Reading the interface between a minibinder and a sulfur carrier protein

The surface this binder covers is a stretch of beta sheet and its adjoining loops, where exposed aromatic and aliphatic side chains lie among lysines and glutamates. It belongs to the molybdopterin synthase sulfur carrier subunit from Alphaproteobacteria. The binder is a helical miniprotein of 94 residues.

Target sequence: MIIKYFSWVKDIVGKSEETISISPDIDTPEKLIDFLITKNEQYKKAFSKRATIKVAQNKIYISKSTKIKNDDEIAFFPPVTGG

Starting binder sequence: SEEEEEIMKLIVQALYIKFLAEDLVDDGRREGLLSERELALLRRKAREAKGVIRRLLRYREIGVDVEAIKRWLRRNLKIVDRIYDAFKRRRRAQ

Co-folded model of the target and the binder:
Amino acid sequence: MIIKYFSWVKDIVGKSEETISISPDIDTPEKLIDFLITKNEQYKKAFSKRATIKVAQNKIYISKSTKIKNDDEIAFFPPVTGG
Amino acid sequence: SEEEEEIMKLIVQALYIKFLAEDLVDDGRREGLLSERELALLRRKAREAKGVIRRLLRYREIGVDVEAIKRWLRRNLKIVDRIYDAFKRRRRAQ
Repeated sequence: MIIKYFSWVKDIVGKSEETISISPDIDTPEKLIDFLITKNEQYKKAFSKRATIKVAQNKIYISKSTKIKNDDEIAFFPPVTGG
Repeated sequence: SEEEEEIMKLIVQALYIKFLAEDLVDDGRREGLLSERELALLRRKAREAKGVIRRLLRYREIGVDVEAIKRWLRRNLKIVDRIYDAFKRRRRAQ
């Protein structure tokens, strides 16, 4: 899986892109975020307000419950509206 | 409403293009792996995406041509993504 990070998400995580292998059980963006926040404090901080972060699967906007797979490209980026 | 949801999806897709282009400008300039022509093109696409987002945010006031915006999104995702792929190839060749 290729994961891209944009804007302040990228700045907090400290990288623009990474490649990881994930368990087949990590099959939604919600589960992927749960896994990523266990990696270190930078990920935990980046995803602390996870409801505001938008997700794209293979360059297409998706919900956090959409099925994903290990050969996908996943992007995380901020919202256009802060509410 | 269904219209609001469709508009929001288009906004988020344009936002993805904007962020990808902006990040490519920063990284491509910093690493010296994109030409001035490529950087100028990316800056233009980021500005266009910002304009698309502004029009979509005002869709009730000024209306929007959803199909024209969808065509713009498909075309410009390809353009920016091709430059991103070239950037990655050049980075690997360093």

All structures and outcomes here come from computational predictions of the interface, not from measurements. Each mutant is compared with the parent sequence, meaning the best design so far, and a mutation is carried forward only if it improves on that parent. Mutations always refer to the binder.

Y16E, in helix 1, is predicted to be severely damaging. The parent's Tyr16 rests against the target's Phe6, Ala56, Lys59, Ala75 and Phe77, whereas the glutamate mutant cannot be placed reliably on the target. A likely reason is that this largely nonpolar patch loses an aromatic partner and gets a charge that is costly to bury.

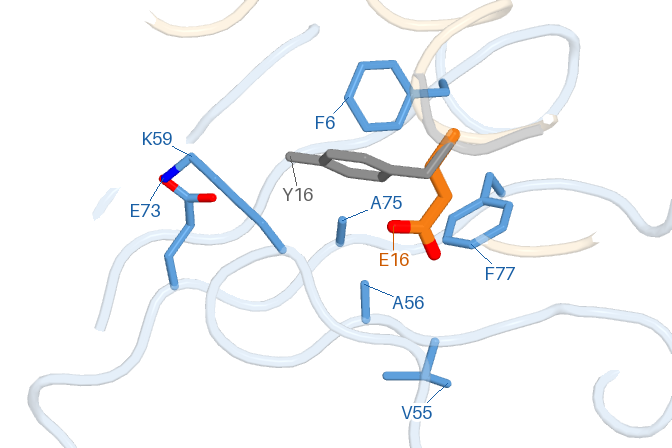
Y16E laid onto the parent's pose, with the old side chain in gray, the new one in orange and target residues, including Phe6, Ala75 and Phe77, in blue. These views use one predicted model apiece and draw its polar contacts as dashes; the text counts only contacts that most of the models share.

D81Q, in helix 3, is predicted to destabilize the complex greatly. Asp81 lies against the target's Lys59 and forms a salt bridge with it, and with glutamine no dependable binding arrangement emerges. An amide can hydrogen bond but cannot balance a positive charge, which suggests that the charge pairing matters.

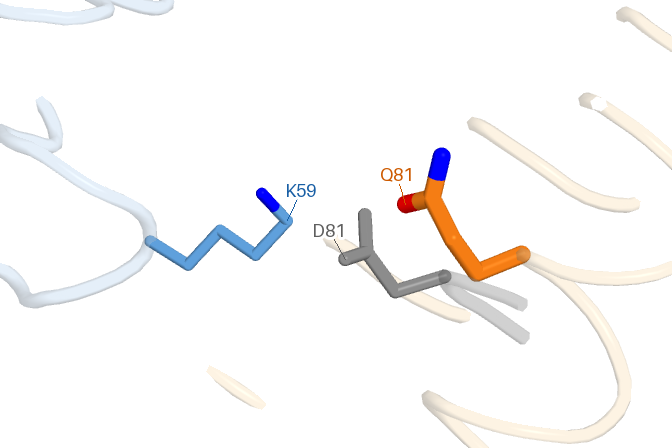
D81Q beside the target's Lys59.

F19W, in helix 1, gives a poorer predicted binder. Phe19 contacts the target's Phe6, Ser7, Phe77 and Pro78. The larger tryptophan ring may not fit among them, although the mutant's position on the target is too uncertain to show this directly.

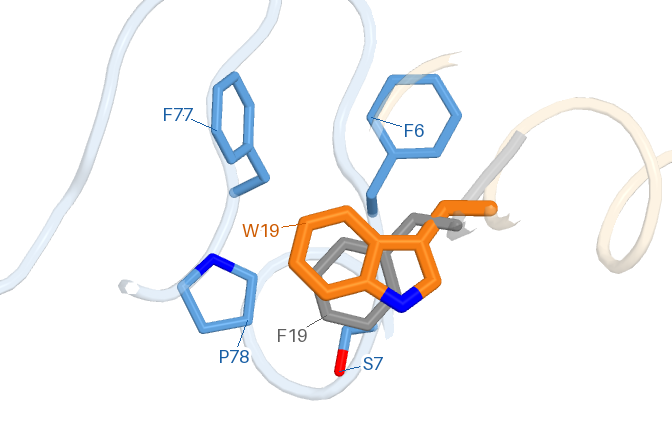
F19W with the target's Phe6, Ser7, Phe77 and Pro78.

D27N, farther along helix 1, is predicted to be neutral. Asp27 has no consistent partner, and the asparagine only grazes the target's Ser16. A salt bridge appears elsewhere, between binder Lys88 and target Glu17, but brings no net benefit, so the starting design remains the parent sequence.

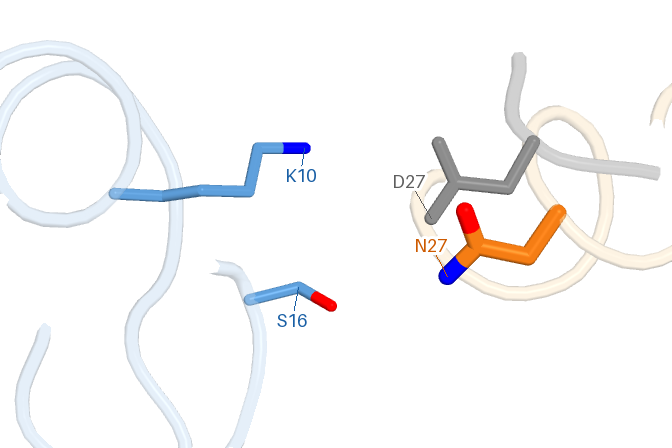
D27N near the target's Lys10 and Ser16.

D23N, also in helix 1, comes out far ahead in the prediction. Asp23 lies against the target's Phe6 and forms a salt bridge with its Lys10. Asn23 still touches both, reaches Ser16 and hydrogen bonds to the backbone of the target's Tyr5. Unlike a carboxylate, an amide can donate a hydrogen bond as well as accept one, which may make it a better match for an exposed strand.

The surrounding interface shifts too. Binder Asp26 takes over the salt bridge to Lys10, while binder Tyr16 and Asp27 gain hydrogen bonds to target Lys4 and Ser16, respectively. Earlier in the helix, Lys9, Val12 and Gln13 lose their respective contacts with the target's Tyr61, Lys54 and Lys59 backbone. D23N is carried into the parent sequence.

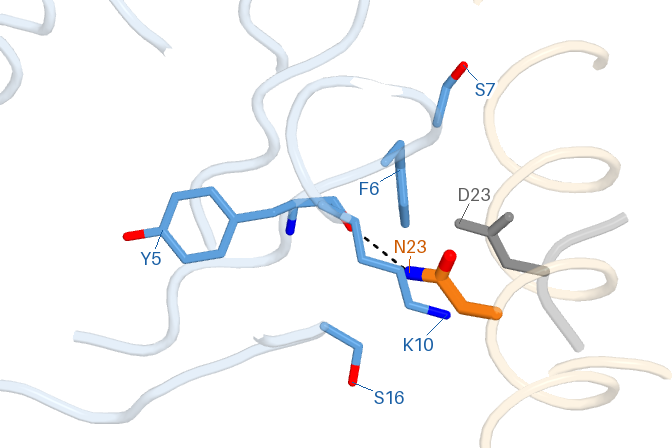
D23N with the target's Tyr5, Phe6, Lys10 and Ser16.

K88R, in helix 3, is predicted to be tolerated, with no real gain. Lysine and arginine each form a salt bridge with the target's Glu17, so one long, positive side chain seems to serve as well as the other. The parent keeps Lys88.

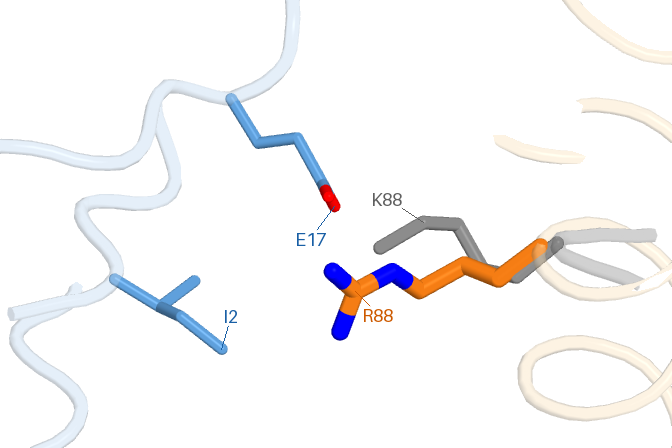
K88R near the target's Ile2 and Glu17.

L15M, in helix 1, is predicted to be beneficial. In the current parent, Leu15 contacts only the target's Val80, while methionine touches both Val80 and Phe77. Its unbranched, flexible chain probably spans this hydrophobic surface more easily, and its sulfur is a good neighbor for an aromatic ring. L15M joins D23N in the parent sequence.

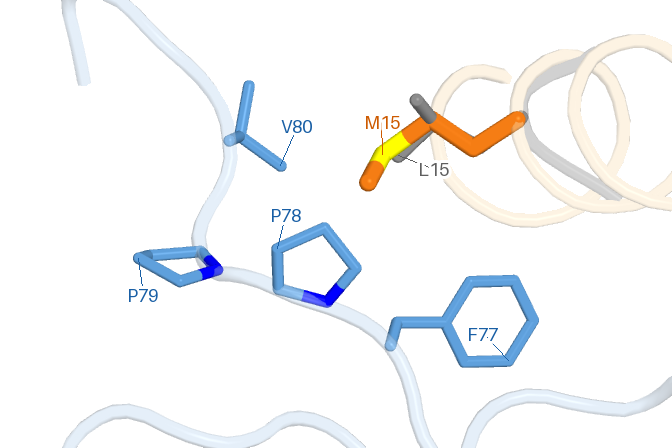
L15M with the target's Phe77, Pro78, Pro79 and Val80.

E5L, near the beginning of helix 1, comes out level in the prediction. Neither glutamate nor leucine makes lasting contact with the target, so the added hydrophobic surface apparently has nothing to cover. The mutation is not kept.

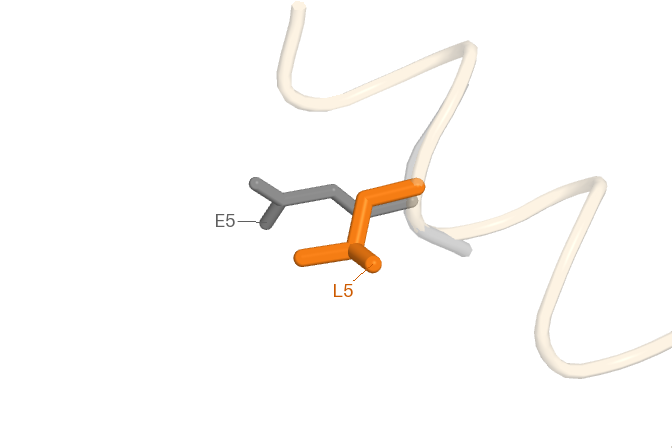
E5L, with no target residue close enough to be drawn.

Y16K is predicted to be strongly deleterious. In this parent, Tyr16 hydrogen bonds to the target's Lys4 and Glu73 and nestles against Phe6, Lys59, Glu73 and Ala75. With lysine, the prediction fails to settle on a trustworthy complex. Since glutamate also does badly here, the trouble is probably the exchange of a ring for a charged chain of either sign.

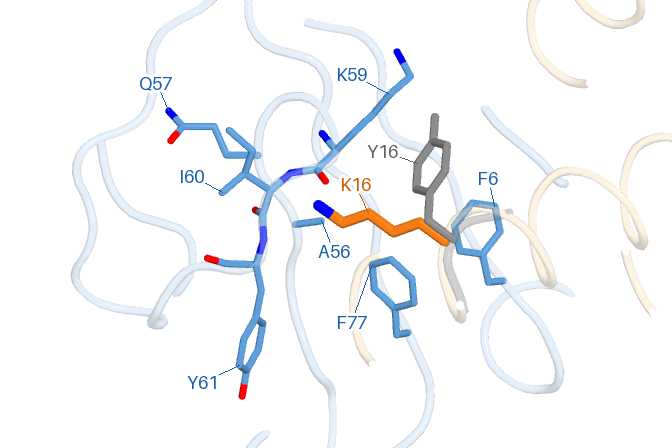
Y16K laid onto the parent's pose, with target residues including Phe6, Lys59, Tyr61 and Phe77.

M15F comes out behind in the prediction. Met15 reaches the target's Phe77 and Val80, but phenylalanine retains only Val80. One might expect the aromatic rings to pair up, yet the rigid side chain seems unable to follow the path that methionine takes toward Phe77.

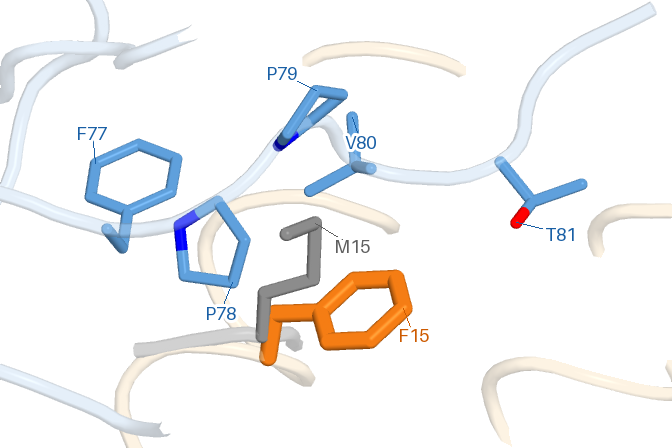
M15F beside the target segment from Phe77 to Thr81.

Y84Q, in helix 3, makes a much poorer predicted binder. Tyr84 lies across the target's Lys4 and Glu17 and hydrogen bonds to the glutamate. Glutamine offers just a hydrogen bond to Lys4, and binder Lys88 now sits close to that same positive residue. Lost ring packing and added repulsion could both contribute.

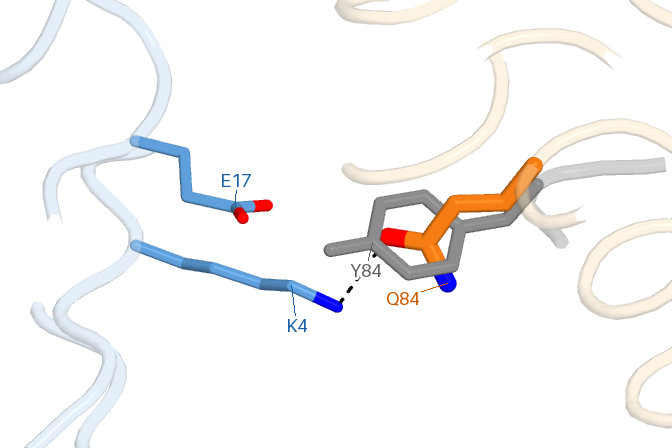
Y84Q with the target's Lys4 and Glu17.

Y84D is predicted to destabilize the complex sharply. Aspartate forms a salt bridge with the target's Lys4, but gives up the tyrosine's packing and puts a negative charge near Glu17, its former hydrogen bond partner. Binder Tyr16 also loses its hydrogen bond to Lys4. New contacts from binder Gln13, Met15 and Tyr16 to the target's Lys59 backbone, Pro79 and Ala56 do not make up the difference. Adjacent opposite charges appear better served by a neutral ring that engages both.

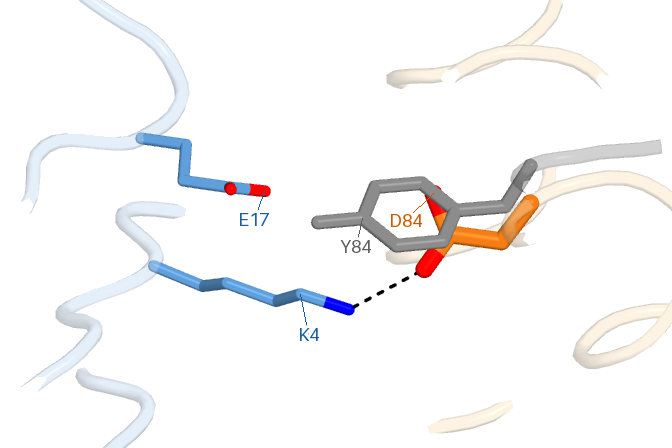
Y84D with the target's Lys4 and Glu17.

F19G is predicted to be advantageous. Phe19 sits against the target's Phe6, Ser7, Phe77 and Pro78, while glycine scarcely reaches Phe6. The contacts do not explain the gain, and glycine usually makes a helix less stable. Relief of crowding is one possibility, and would agree with the poorer result for tryptophan. F19G enters the parent sequence alongside D23N and L15M.

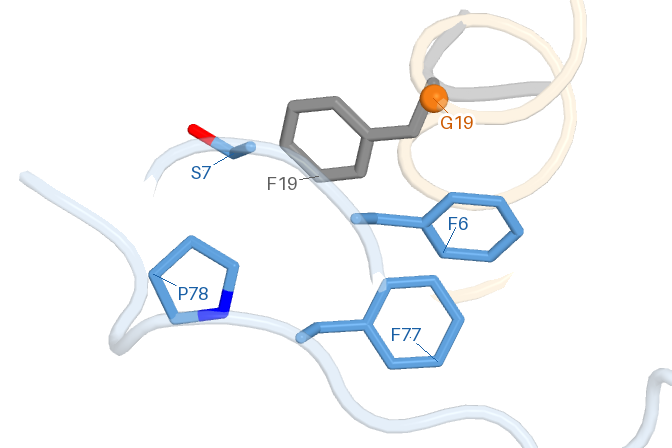
F19G with the target's Phe6, Ser7, Phe77 and Pro78.

M8E, in helix 1, is predicted to be neutral. Met8 leans on the target's Tyr61. Glutamate preserves that contact and adds a hydrogen bond to Tyr61 and a salt bridge to the target's Lys54. Meanwhile, binder Tyr16 loses packing against target Glu73 and Phe77, as does binder Asn23 against Phe6. The gains and losses may cancel, and Met8 stays.

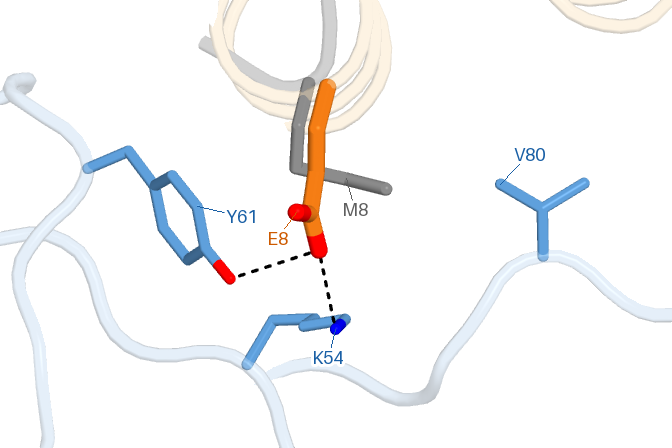
M8E near the target's Lys54, Tyr61 and Val80.

K88M leaves the predicted stability of the complex about the same. The salt bridge from Lys88 to the target's Glu17 disappears, and methionine merely brushes that residue. This charge pair appears dispensable, perhaps because binder Tyr84 already engages Glu17. The parent sequence is unchanged.

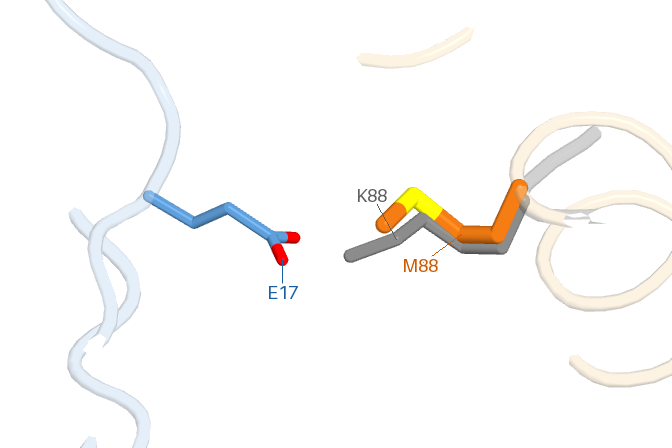
K88M beside the target's Glu17.

G51A, in helix 2, is predicted to be tolerated. Neither residue has a regular contact with the target. Alanine generally favors a helix more than glycine does, but no benefit shows at the interface, and the mutation is not carried forward.

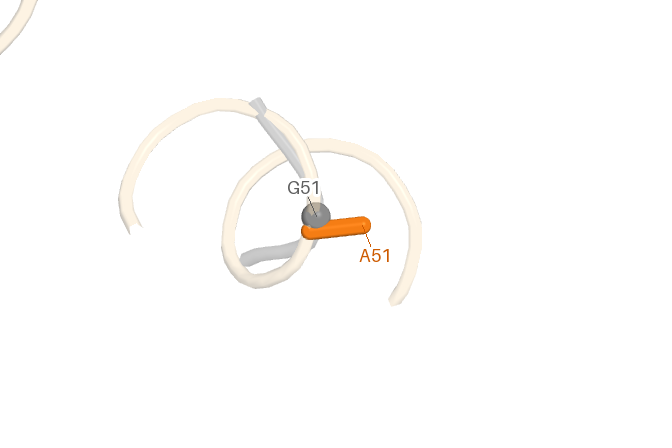
G51A, with no target residue near enough to be shown.

Y16V is a poorer predicted binder than the parent. Valine keeps the tyrosine's contacts with the target's Phe6, Lys59 and Phe77, but no longer reaches Glu73 or Ala75 and cannot hydrogen bond to Lys4 or Glu73. Binder Leu20 gains a contact with Lys4, while binder Ile11 and Asn23 part from target Val80 and Phe6. The setback is smaller than with either charged replacement, suggesting that a nonpolar side chain does part of the tyrosine's job.

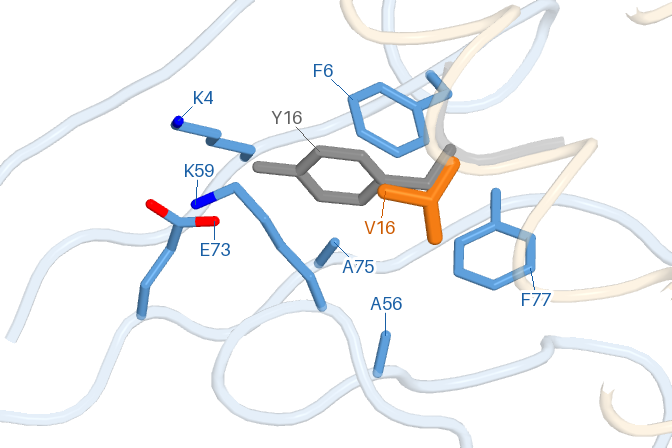
Y16V among target residues including Lys4, Phe6, Lys59, Glu73 and Phe77.

M15K is predicted to be deleterious. Lysine still touches the target's Val80 but loses methionine's contact with Phe77. Binder Tyr16 also comes away from Phe77, and binder Leu57 from Val80. Lysine is flexible like methionine, but its charged tip is probably a poor match for this nonpolar surface.

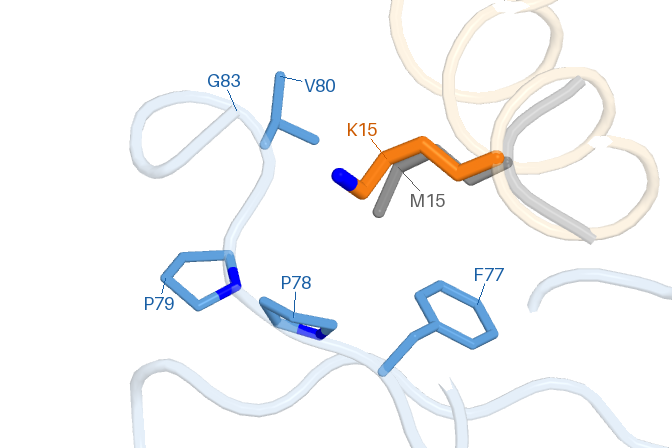
M15K with target residues including Phe77, Pro79 and Val80.

The best design overall carries L15M, F19G and D23N. It is a far better predicted binder than the starting design, and its interface is modelled with confidence.

Final binder sequence: SEEEEEIMKLIVQAMYIKGLAENLVDDGRREGLLSERELALLRRKAREAKGVIRRLLRYREIGVDVEAIKRWLRRNLKIVDRIYDAFKRRRRAQ

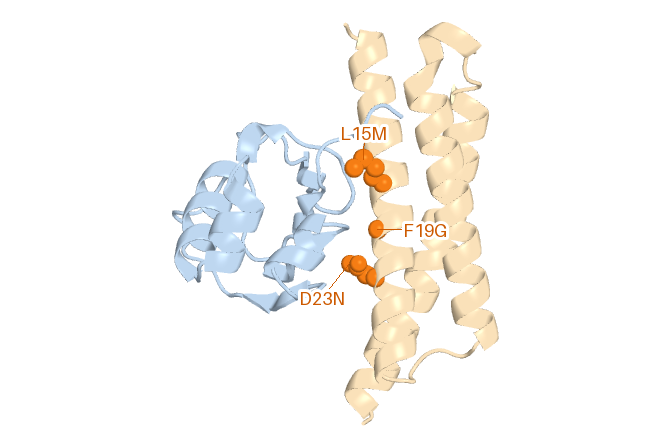
The whole final complex, with the target in pale blue, the binder in pale orange and the side chains that differ from the start as orange spheres.

Against this target, the predictions favor an interface carried by binder positions 16 and 23 on helix 1 and positions 81 and 84 on helix 3. Position 16 does best with tyrosine, whose ring covers the target's Phe6, Ala75 and Phe77 while its hydroxyl reaches Lys4 and Glu73. Position 23 prefers a neutral amide that can bond to the target's Tyr5 backbone, with binder Asp26 pairing with Lys10. Position 81 favors a negative charge opposite the target's Lys59, and position 84 a tyrosine across the target's Lys4 and Glu17.

The modelled fit improves further with a flexible, nonpolar methionine at position 15, spanning the target's Phe77 and Val80, and with glycine in place of an aromatic ring at position 19, though the reason for that preference is uncertain. The mutations tried at positions 5, 8, 27, 51 and 88 make little difference, even where they add or remove a salt bridge. The predictions argue against charged or small residues at 16, phenylalanine or lysine at 15, extra bulk at 19, removing the charge at 81, and trading the ring at 84 for a smaller polar or acidic side chain.